# Side-chain recognition between a minibinder and a VRR-NUC domain

The target is a VRR-NUC domain-containing protein.

Target sequence: MSEKSIVTKVLRYLKTVPGCFCWKEHGGMYGTAGIPDIIACVNGRFIAFEVKTPSGKTTKLQEATIRKILNAGGVAAVVHSVDEVKVIFEKHGLS

Starting minibinder: MSKEQKEFLREAEELVELYKEAGLEDHAQVVEAMIAIVLGRNNPKAIEVFLKGIKAQKKRIKELS

Computed backbone of the complex, before any changes:
């Protein structure tokens, strides 16, 4: 399954979550370095997901950005499927 | 900038300063990134949702002081 297909499915799921506003960030042209592919906000929490295929690798910059978001009380992770996003949302009481 | 963008920027920049004053540098950096992302998106609904989150965070940090 391609990254694009996974991103589409994650966005579709997030749009079903009450109070969740989300979009795909197009950071390659004008974005902040290391910013994940999917941006969302739920209940005042900043949420960001980097989507990778199972063979995909994260960069050190992506990992640092994810850590900063987590330290700041947000939700961030590298995900390979919609099911991983669902588990994360359940863990944080967002679904 | 629109009226809504100006309010979002003002509120978010105030939150950055509150976090910096509290020694919460990671929190401040995340809000700075949020400003760039939300203004770059330039969507009224995104501004509305993120502004509510900014205001809630401001209320919380002021209650801890």
């Amino acid at each position: 399954m391609s990254e694009k297909s996974i991103v589409t499915k994650v966005l579709r799921y997030l749009k079903t979550v009450p109070g969740c506003f989300c979009w795909k960030e197009h950071g390659g042209m004008y974005g902040t370095a290391g910013i994940p592919d999917i941006i969302a906000c739920v209940n005042g929490r900043f949420i960001a997901f980097e989507v990778k295929t199972p063979s995909g690798k994260t960069t050190k910059l992506q990992e640092a950005t994810i850590r900063k978001i987590l330290n700041a009380g947000g939700v961030a992770a590298v995900v390979h499927s919609v099911d991983e996003v669902k588990v994360i949302f359940e863990k944080h009481g967002l679904s | 900038m629109s009226k809504e963008q100006k309010e979002f920027l003002r509120e978010a920049e105030e939150l950055v300063e509150l976090y910096k004053e509290a020694g919460l540098e990671d929190h401040a950096q995340v809000v700075e990134a949020m400003i760039a992302i939300v203004l770059g998106r330039n969507n009224p609904k995104a501004i509305e949702v993120f502004l509510k989150g900014i205001k809630a965070q401001k209320k919380r940090i002021k209650e801890l002081s």

Every structure and every change in binding described here is a computed prediction, not a measurement.

## Round 1: H27Q

Binder H27, in helix 2, becomes glutamine. The starting design has no reliable placement on the target, so the histidine has no known partners. The variant is predicted to bind about as well as the start, which remains the current lead. Q27 hydrogen-bonds to the backbone of target N71 and rests against A72, but these contacts bring no clear advantage.

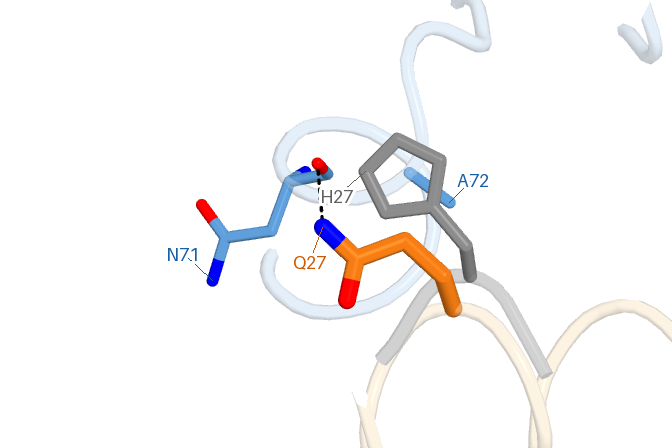
H27Q beside target N71 and A72, with the old side chain in gray, the new one in orange and target residues in blue. Only one of the repeated predictions is pictured each time, with dashes for its possible hydrogen bonds; the text goes by what most predictions agree on, which may be fewer bonds.

## Round 2: F50V

In helix 3, binder F50, whose contacts are likewise uncertain, becomes valine. The predicted consequence is weaker binding. The variant also lacks a dependable placement, so the idea that the position needs a larger hydrophobic group is only an inference.

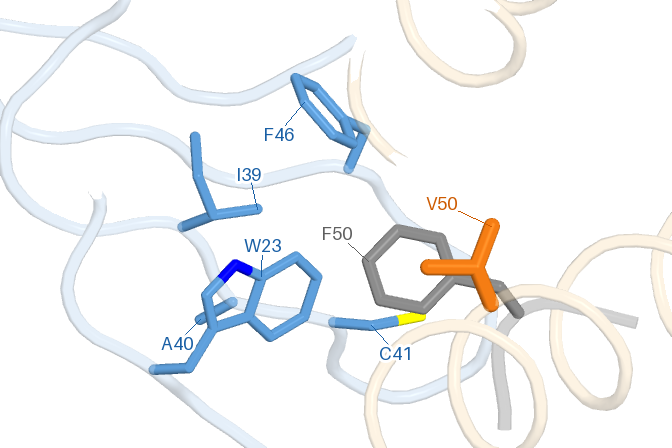
F50V with target W23, I39, A40, C41 and F46.

## Round 3: A46V and F50R

Two binder residues in helix 3, both without established partners, change together: A46 becomes valine and F50 arginine. Given both, the binder is predicted to bind worse than the current lead. Its position on the target stays unresolved. Trading an aromatic ring for a charge may be costly, but neither mutation is tested alone.

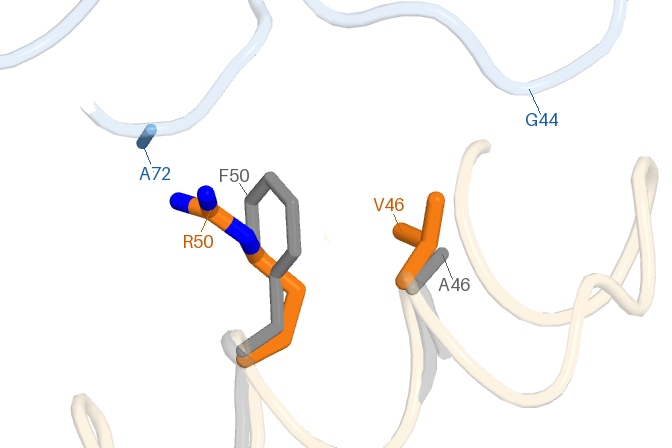
A46V and F50R, with the old binder laid onto the new pose, and target G44 and A72.

## Round 4: Q29E

Binder Q29 in helix 2, with no assignable contacts, becomes glutamate, which is similar in shape but negatively charged. The variant is predicted to be a better binder and becomes the current lead. E29 lies against target K68 and forms a salt bridge with it. This pairing of opposite charges plausibly helps to locate the helix on the target.

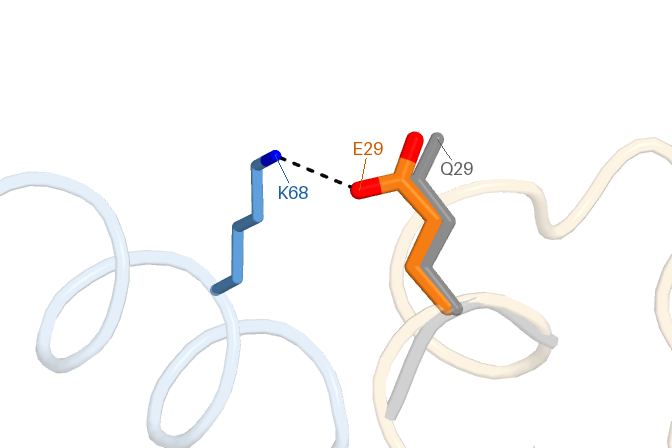
Q29E beside target K68.

## Round 5: H27R

In the current lead, binder H27 rests against target A72. Replacing it with arginine weakens predicted binding, and the mutation is dropped. The complex can no longer be modelled with confidence. A long, positive side chain may be a poor match near target K68, although no contact confirms this.

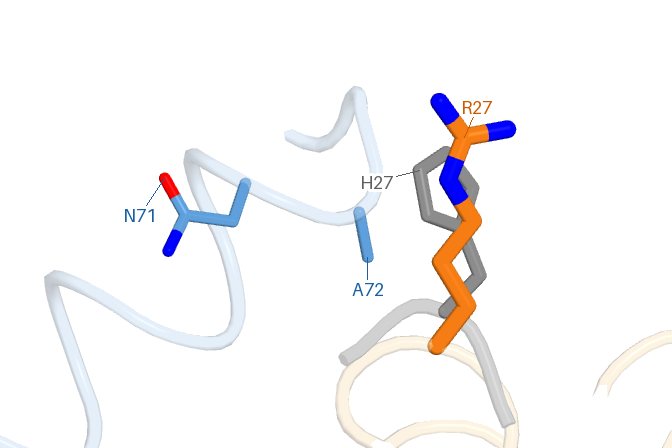
H27R with target N71 and A72.

## Round 6: I37F

Binder I37, in helix 2, sits against target W23, I35 and I39. With phenylalanine in its place, the binder is predicted to bind worse, so isoleucine stays. The variant has no trustworthy docking arrangement. The target patch is hydrophobic, but a rigid ring may be the wrong shape for it.

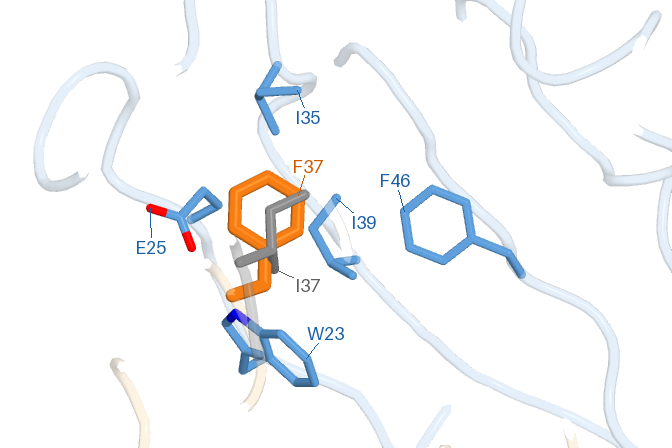
I37F among target W23, E25, I35, I39 and F46.

## Round 7: N43S and V49E

Binder N43, a loop residue that grazes target F21, becomes serine, while V49 in helix 3, which lies on target F21 and C41, becomes glutamate. The double variant is a better binder in the prediction, and both mutations pass into the current lead. S43 and E49 keep the partners of their predecessors, so the contacts do not explain the gain, and neither mutation can take the credit alone.

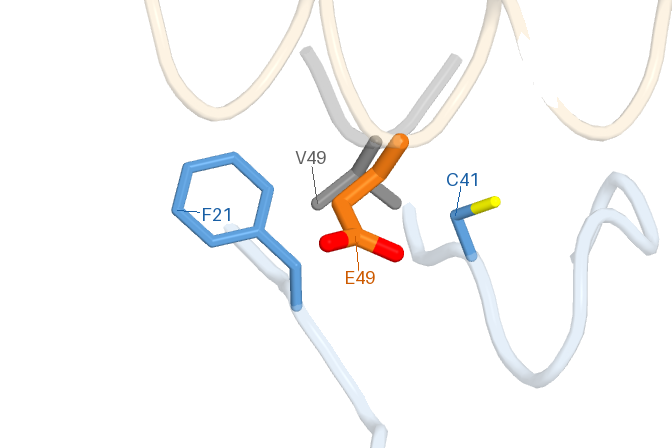
V49E beside target F21 and C41.

## Round 8: H27V

Binder H27, next to target A72, becomes valine. The computed result is much weaker binding, and histidine is retained. No reliable placement emerges for the variant. Valine is nonpolar and branches close to the backbone, which helices tolerate poorly; either property may contribute.

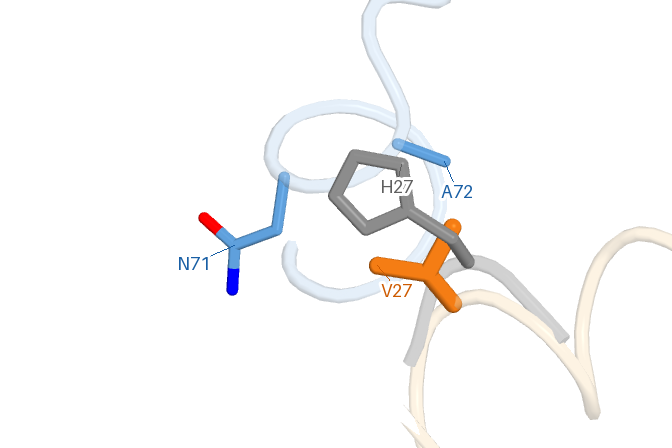
H27V with target N71 and A72.

## Round 9: A33M

Binder A33, in helix 2, only brushes target I35. Given methionine here, the binder is expected to bind far better, and this variant becomes the current lead. M33 reaches target F46, T65 and I69. Elsewhere, binder D26 gains packing against target N71, and binder I37 against target F46. The long, flexible side chain appears to fill a largely hydrophobic space that alanine leaves empty, seating the helix more closely.

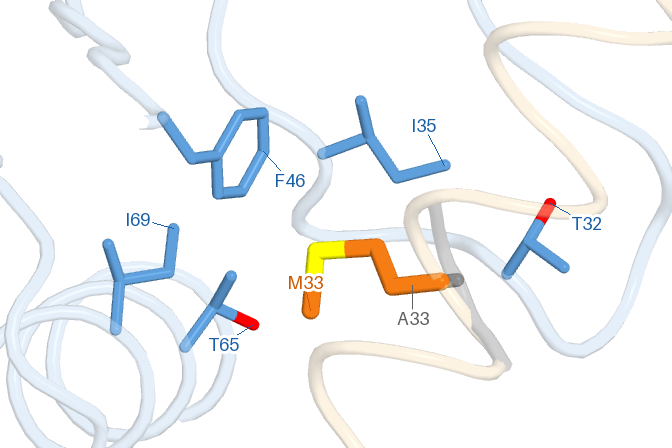
A33M among target T32, I35, F46, T65 and I69.

## Round 10: H27L

Leucine replaces binder H27, which touches target A72. The variant is predicted to be a far worse binder than the current lead and is set aside. L27 still meets A72, but binder D26 loses its hydrogen bond and packing with target N71, and binder M33 loses target F46. Leucine suits helices well, so the likelier cause is a shift in how this helix sits.

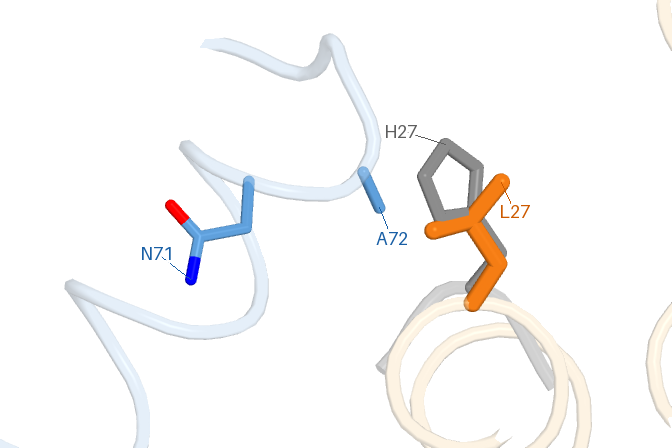
H27L with target N71 and A72.

## Round 11: I37S

Binder I37, now in contact with target W23, I35, I39 and F46, becomes serine. The consequence is a large predicted loss of binding, and the current lead stands. S37 hydrogen-bonds to target E25 but gives up the hydrophobic contacts, and binder D26 no longer packs against target N71. The polar bond apparently cannot repay the loss of buried nonpolar surface.

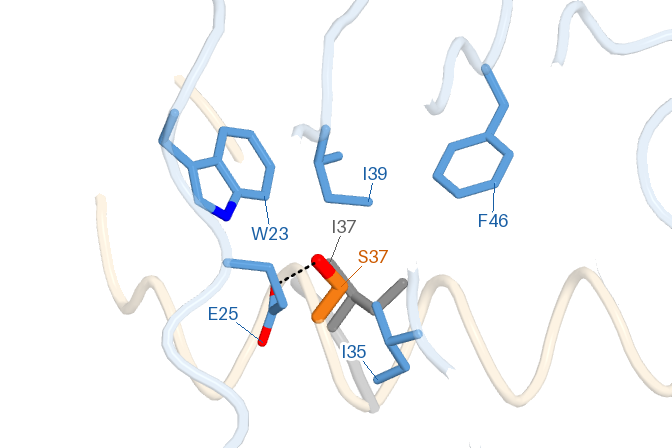
I37S among target W23, E25, I35, I39 and F46.

## Round 12: H27Y

Binder H27, against target A72, is exchanged for the larger ring of tyrosine. With this mutation the binder is expected to bind far worse, so it is not kept. Y27 also lies on A72, and the contacts do not account for the decline. Aromatic character alone seems insufficient to replace histidine.

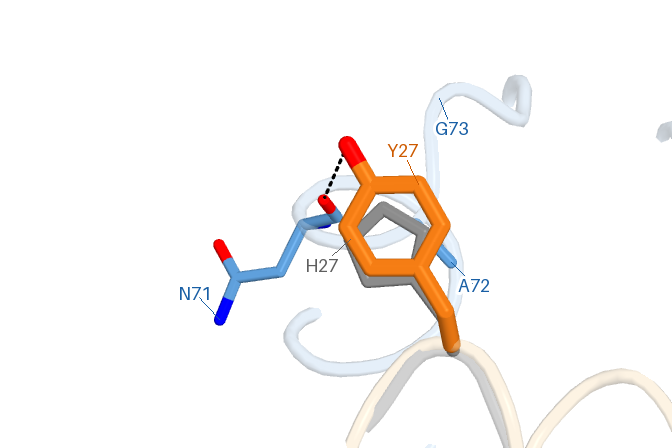
H27Y with target N71, A72 and G73.

## Round 13: D26S and F50Y

Binder D26 in helix 2, which touches target K68 and hydrogen-bonds to N71, becomes serine. Binder F50, nestled against target W23, I39, C41 and F46, becomes tyrosine. The variant is modelled as a far worse binder, and neither mutation is carried forward.

S26 merely skims target A72. Y50 gains a hydrogen bond to the backbone of target A40 but loses I39. Packing also lapses between binder E29 and target K68, binder V30 and target I69, and binder M33 and target F46. The interface seems to loosen broadly, and either mutation could be responsible.

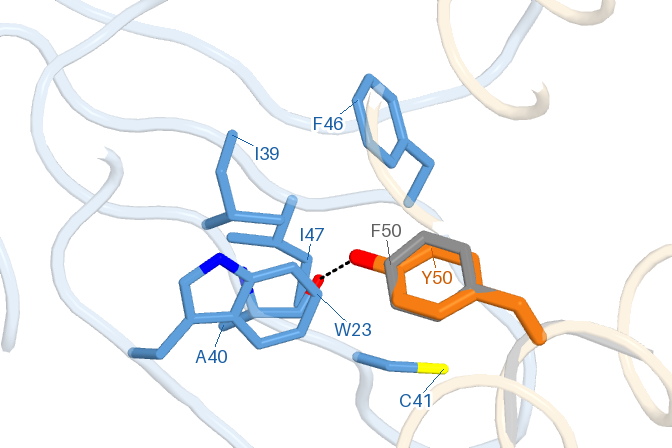
F50Y among target W23, I39, A40, C41, F46 and I47.

## Round 14: D26W

Binder D26, the partner of target K68 and N71, becomes tryptophan. The predicted effect is weakened binding, and aspartate remains. W26 spreads across target R67, K68 and N71 without the hydrogen bond to N71. A small, negative hydrogen-bond acceptor probably suits this polar, positively charged patch better than a broad ring does.

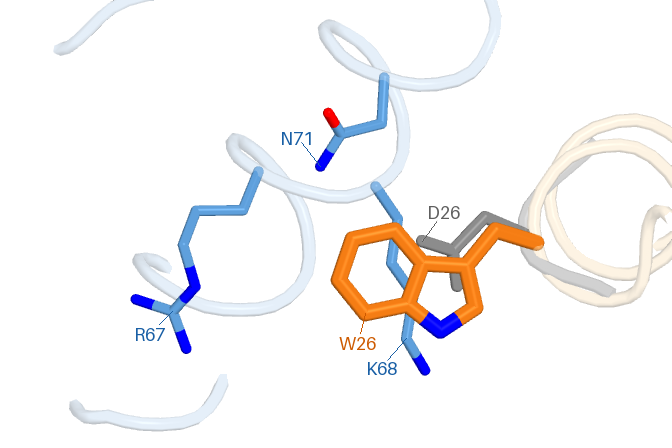
D26W beside target R67, K68 and N71.

## Round 15: H27V and I37M

Valine replaces binder H27, which touches target A72, and methionine replaces binder I37, which touches target W23, I35, I39 and F46. Given this pair, the binder is predicted to bind far worse, leaving the current lead unchanged.

V27 keeps A72, while M37 meets target E25, I39 and F46 but leaves W23 and I35. Binder D26 loses its hold on target N71, and binder A46 parts from target W23. H27V alone is strongly disfavored in round 8, so the share due to I37M is unknown.

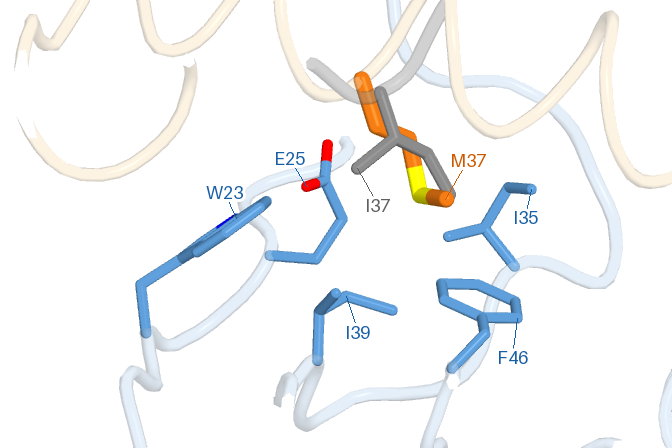
I37M among target W23, E25, I35, I39 and F46.

## Round 16: M33I

Binder M33, which lies against target F46, T65 and I69, becomes isoleucine. The variant is predicted to be a worse binder than the current lead, and methionine stays. I33 makes only glancing contact with target I35 and T65. Like alanine, it seems too short, suggesting that reach matters here as well as hydrophobicity.

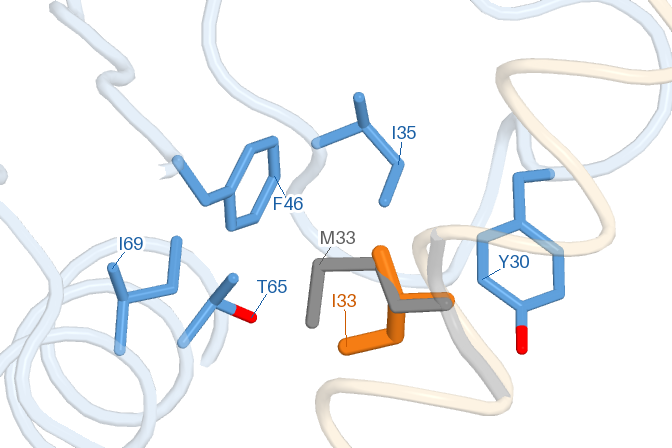
M33I among target Y30, I35, F46, T65 and I69.

## Round 17: D26Q and H27F

Binder D26, beside target K68 and N71, becomes glutamine, and binder H27, beside target A72, becomes phenylalanine. The computed consequence is greatly weakened binding, and both are discarded. Q26 finds no lasting partner, F27 remains on A72, and binder V30 loses target I69. The lost interactions at position 26 and the nonpolar ring at 27 could each contribute.

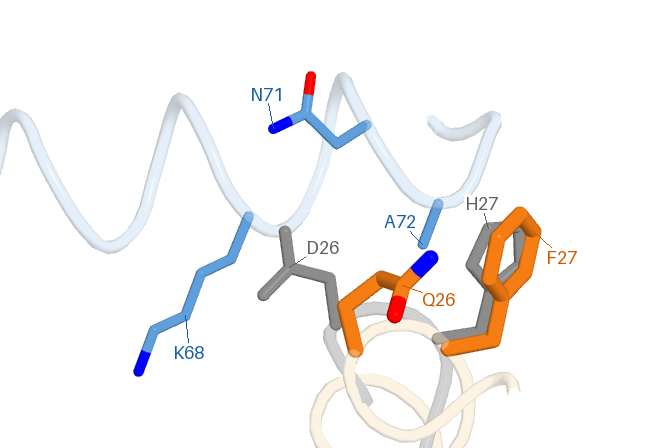
D26Q and H27F with target K68, N71 and A72.

## Round 18: F50Y and L51K

Binder F50, against target W23, I39, C41 and F46, becomes tyrosine, and its neighbor L51, which has no persistent target contact, becomes lysine. With both mutations the binder is expected to bind far worse, and the current lead holds.

Y50 again trades target I39 for a hydrogen bond to the A40 backbone, while K51 does not engage the target. The hydroxyl may fit the hydrophobic site poorly, or lysine may disturb the binder's own fold. Both F50Y variants fare badly, but neither isolates that mutation.

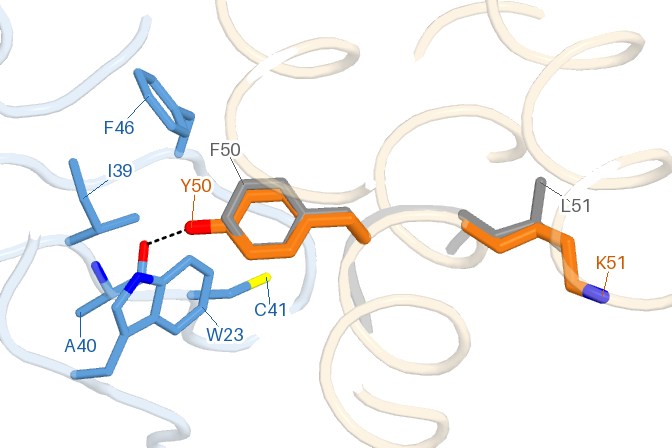
F50Y and L51K with target W23, I39, A40, C41 and F46.

## Round 19: E49Y

Binder E49, resting on target F21 and C41, becomes tyrosine. The variant is predicted to be about as good a binder as the current lead, which keeps its glutamate. Y49 meets the same residues, suggesting that the position offers modest packing and does not depend on a negative charge.

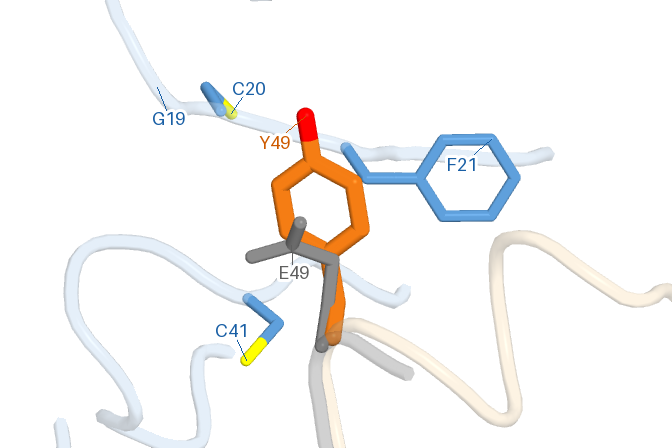
E49Y beside target G19, C20, F21 and C41.

## What the target asks of a binder

The best design overall is that of round 9, carrying Q29E, A33M, N43S and V49E. It is predicted to bind far better than the start, and its interface is modelled with confidence.

Final sequence: MSKEQKEFLREAEELVELYKEAGLEDHAEVVEMMIAIVLGRNSPKAIEEFLKGIKAQKKRIKELS

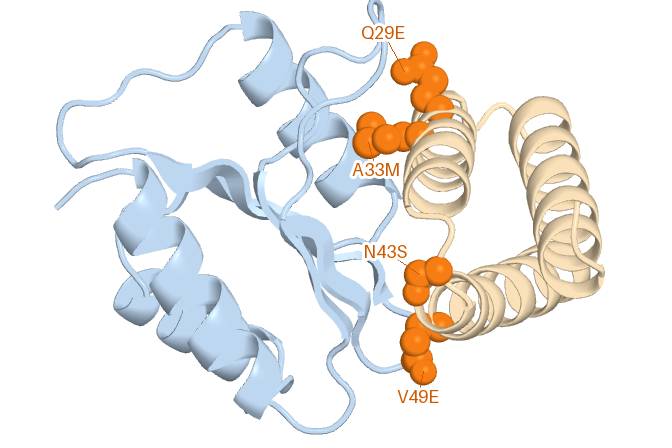
The whole final complex, with the target in pale blue, the binder in pale orange and side chains that differ from the start as orange spheres.

The predictions favor a closely fitted hydrophobic center, with binder helices 2 and 3 covering target W23, I35, I39, C41, F46 and I69. In the binder, they favor long, flexible methionine at 33, aliphatic isoleucine at 37 and phenylalanine at 50. Binder V30 and M34 add to this surface, and R41, K45 and A46 lie over target F21 or W23, although none of these is varied alone.

At the polar edge, the predictions favor acidic binder residues: E29 for a salt bridge with target K68, and D26 for a hydrogen bond to target N71. Binder position 27 appears to need a polar side chain of moderate size, since only glutamine matches histidine, and that comparison is made in the starting design. Position 49 is more permissive, accepting glutamate or tyrosine.

The predictions argue against shortening binder residue 33, placing serine or phenylalanine at 37, shrinking 50, putting tryptophan at 26, or giving 27 a nonpolar, larger aromatic or long cationic side chain. They also give no support to trading hydrophobic packing at the center for a new hydrogen bond.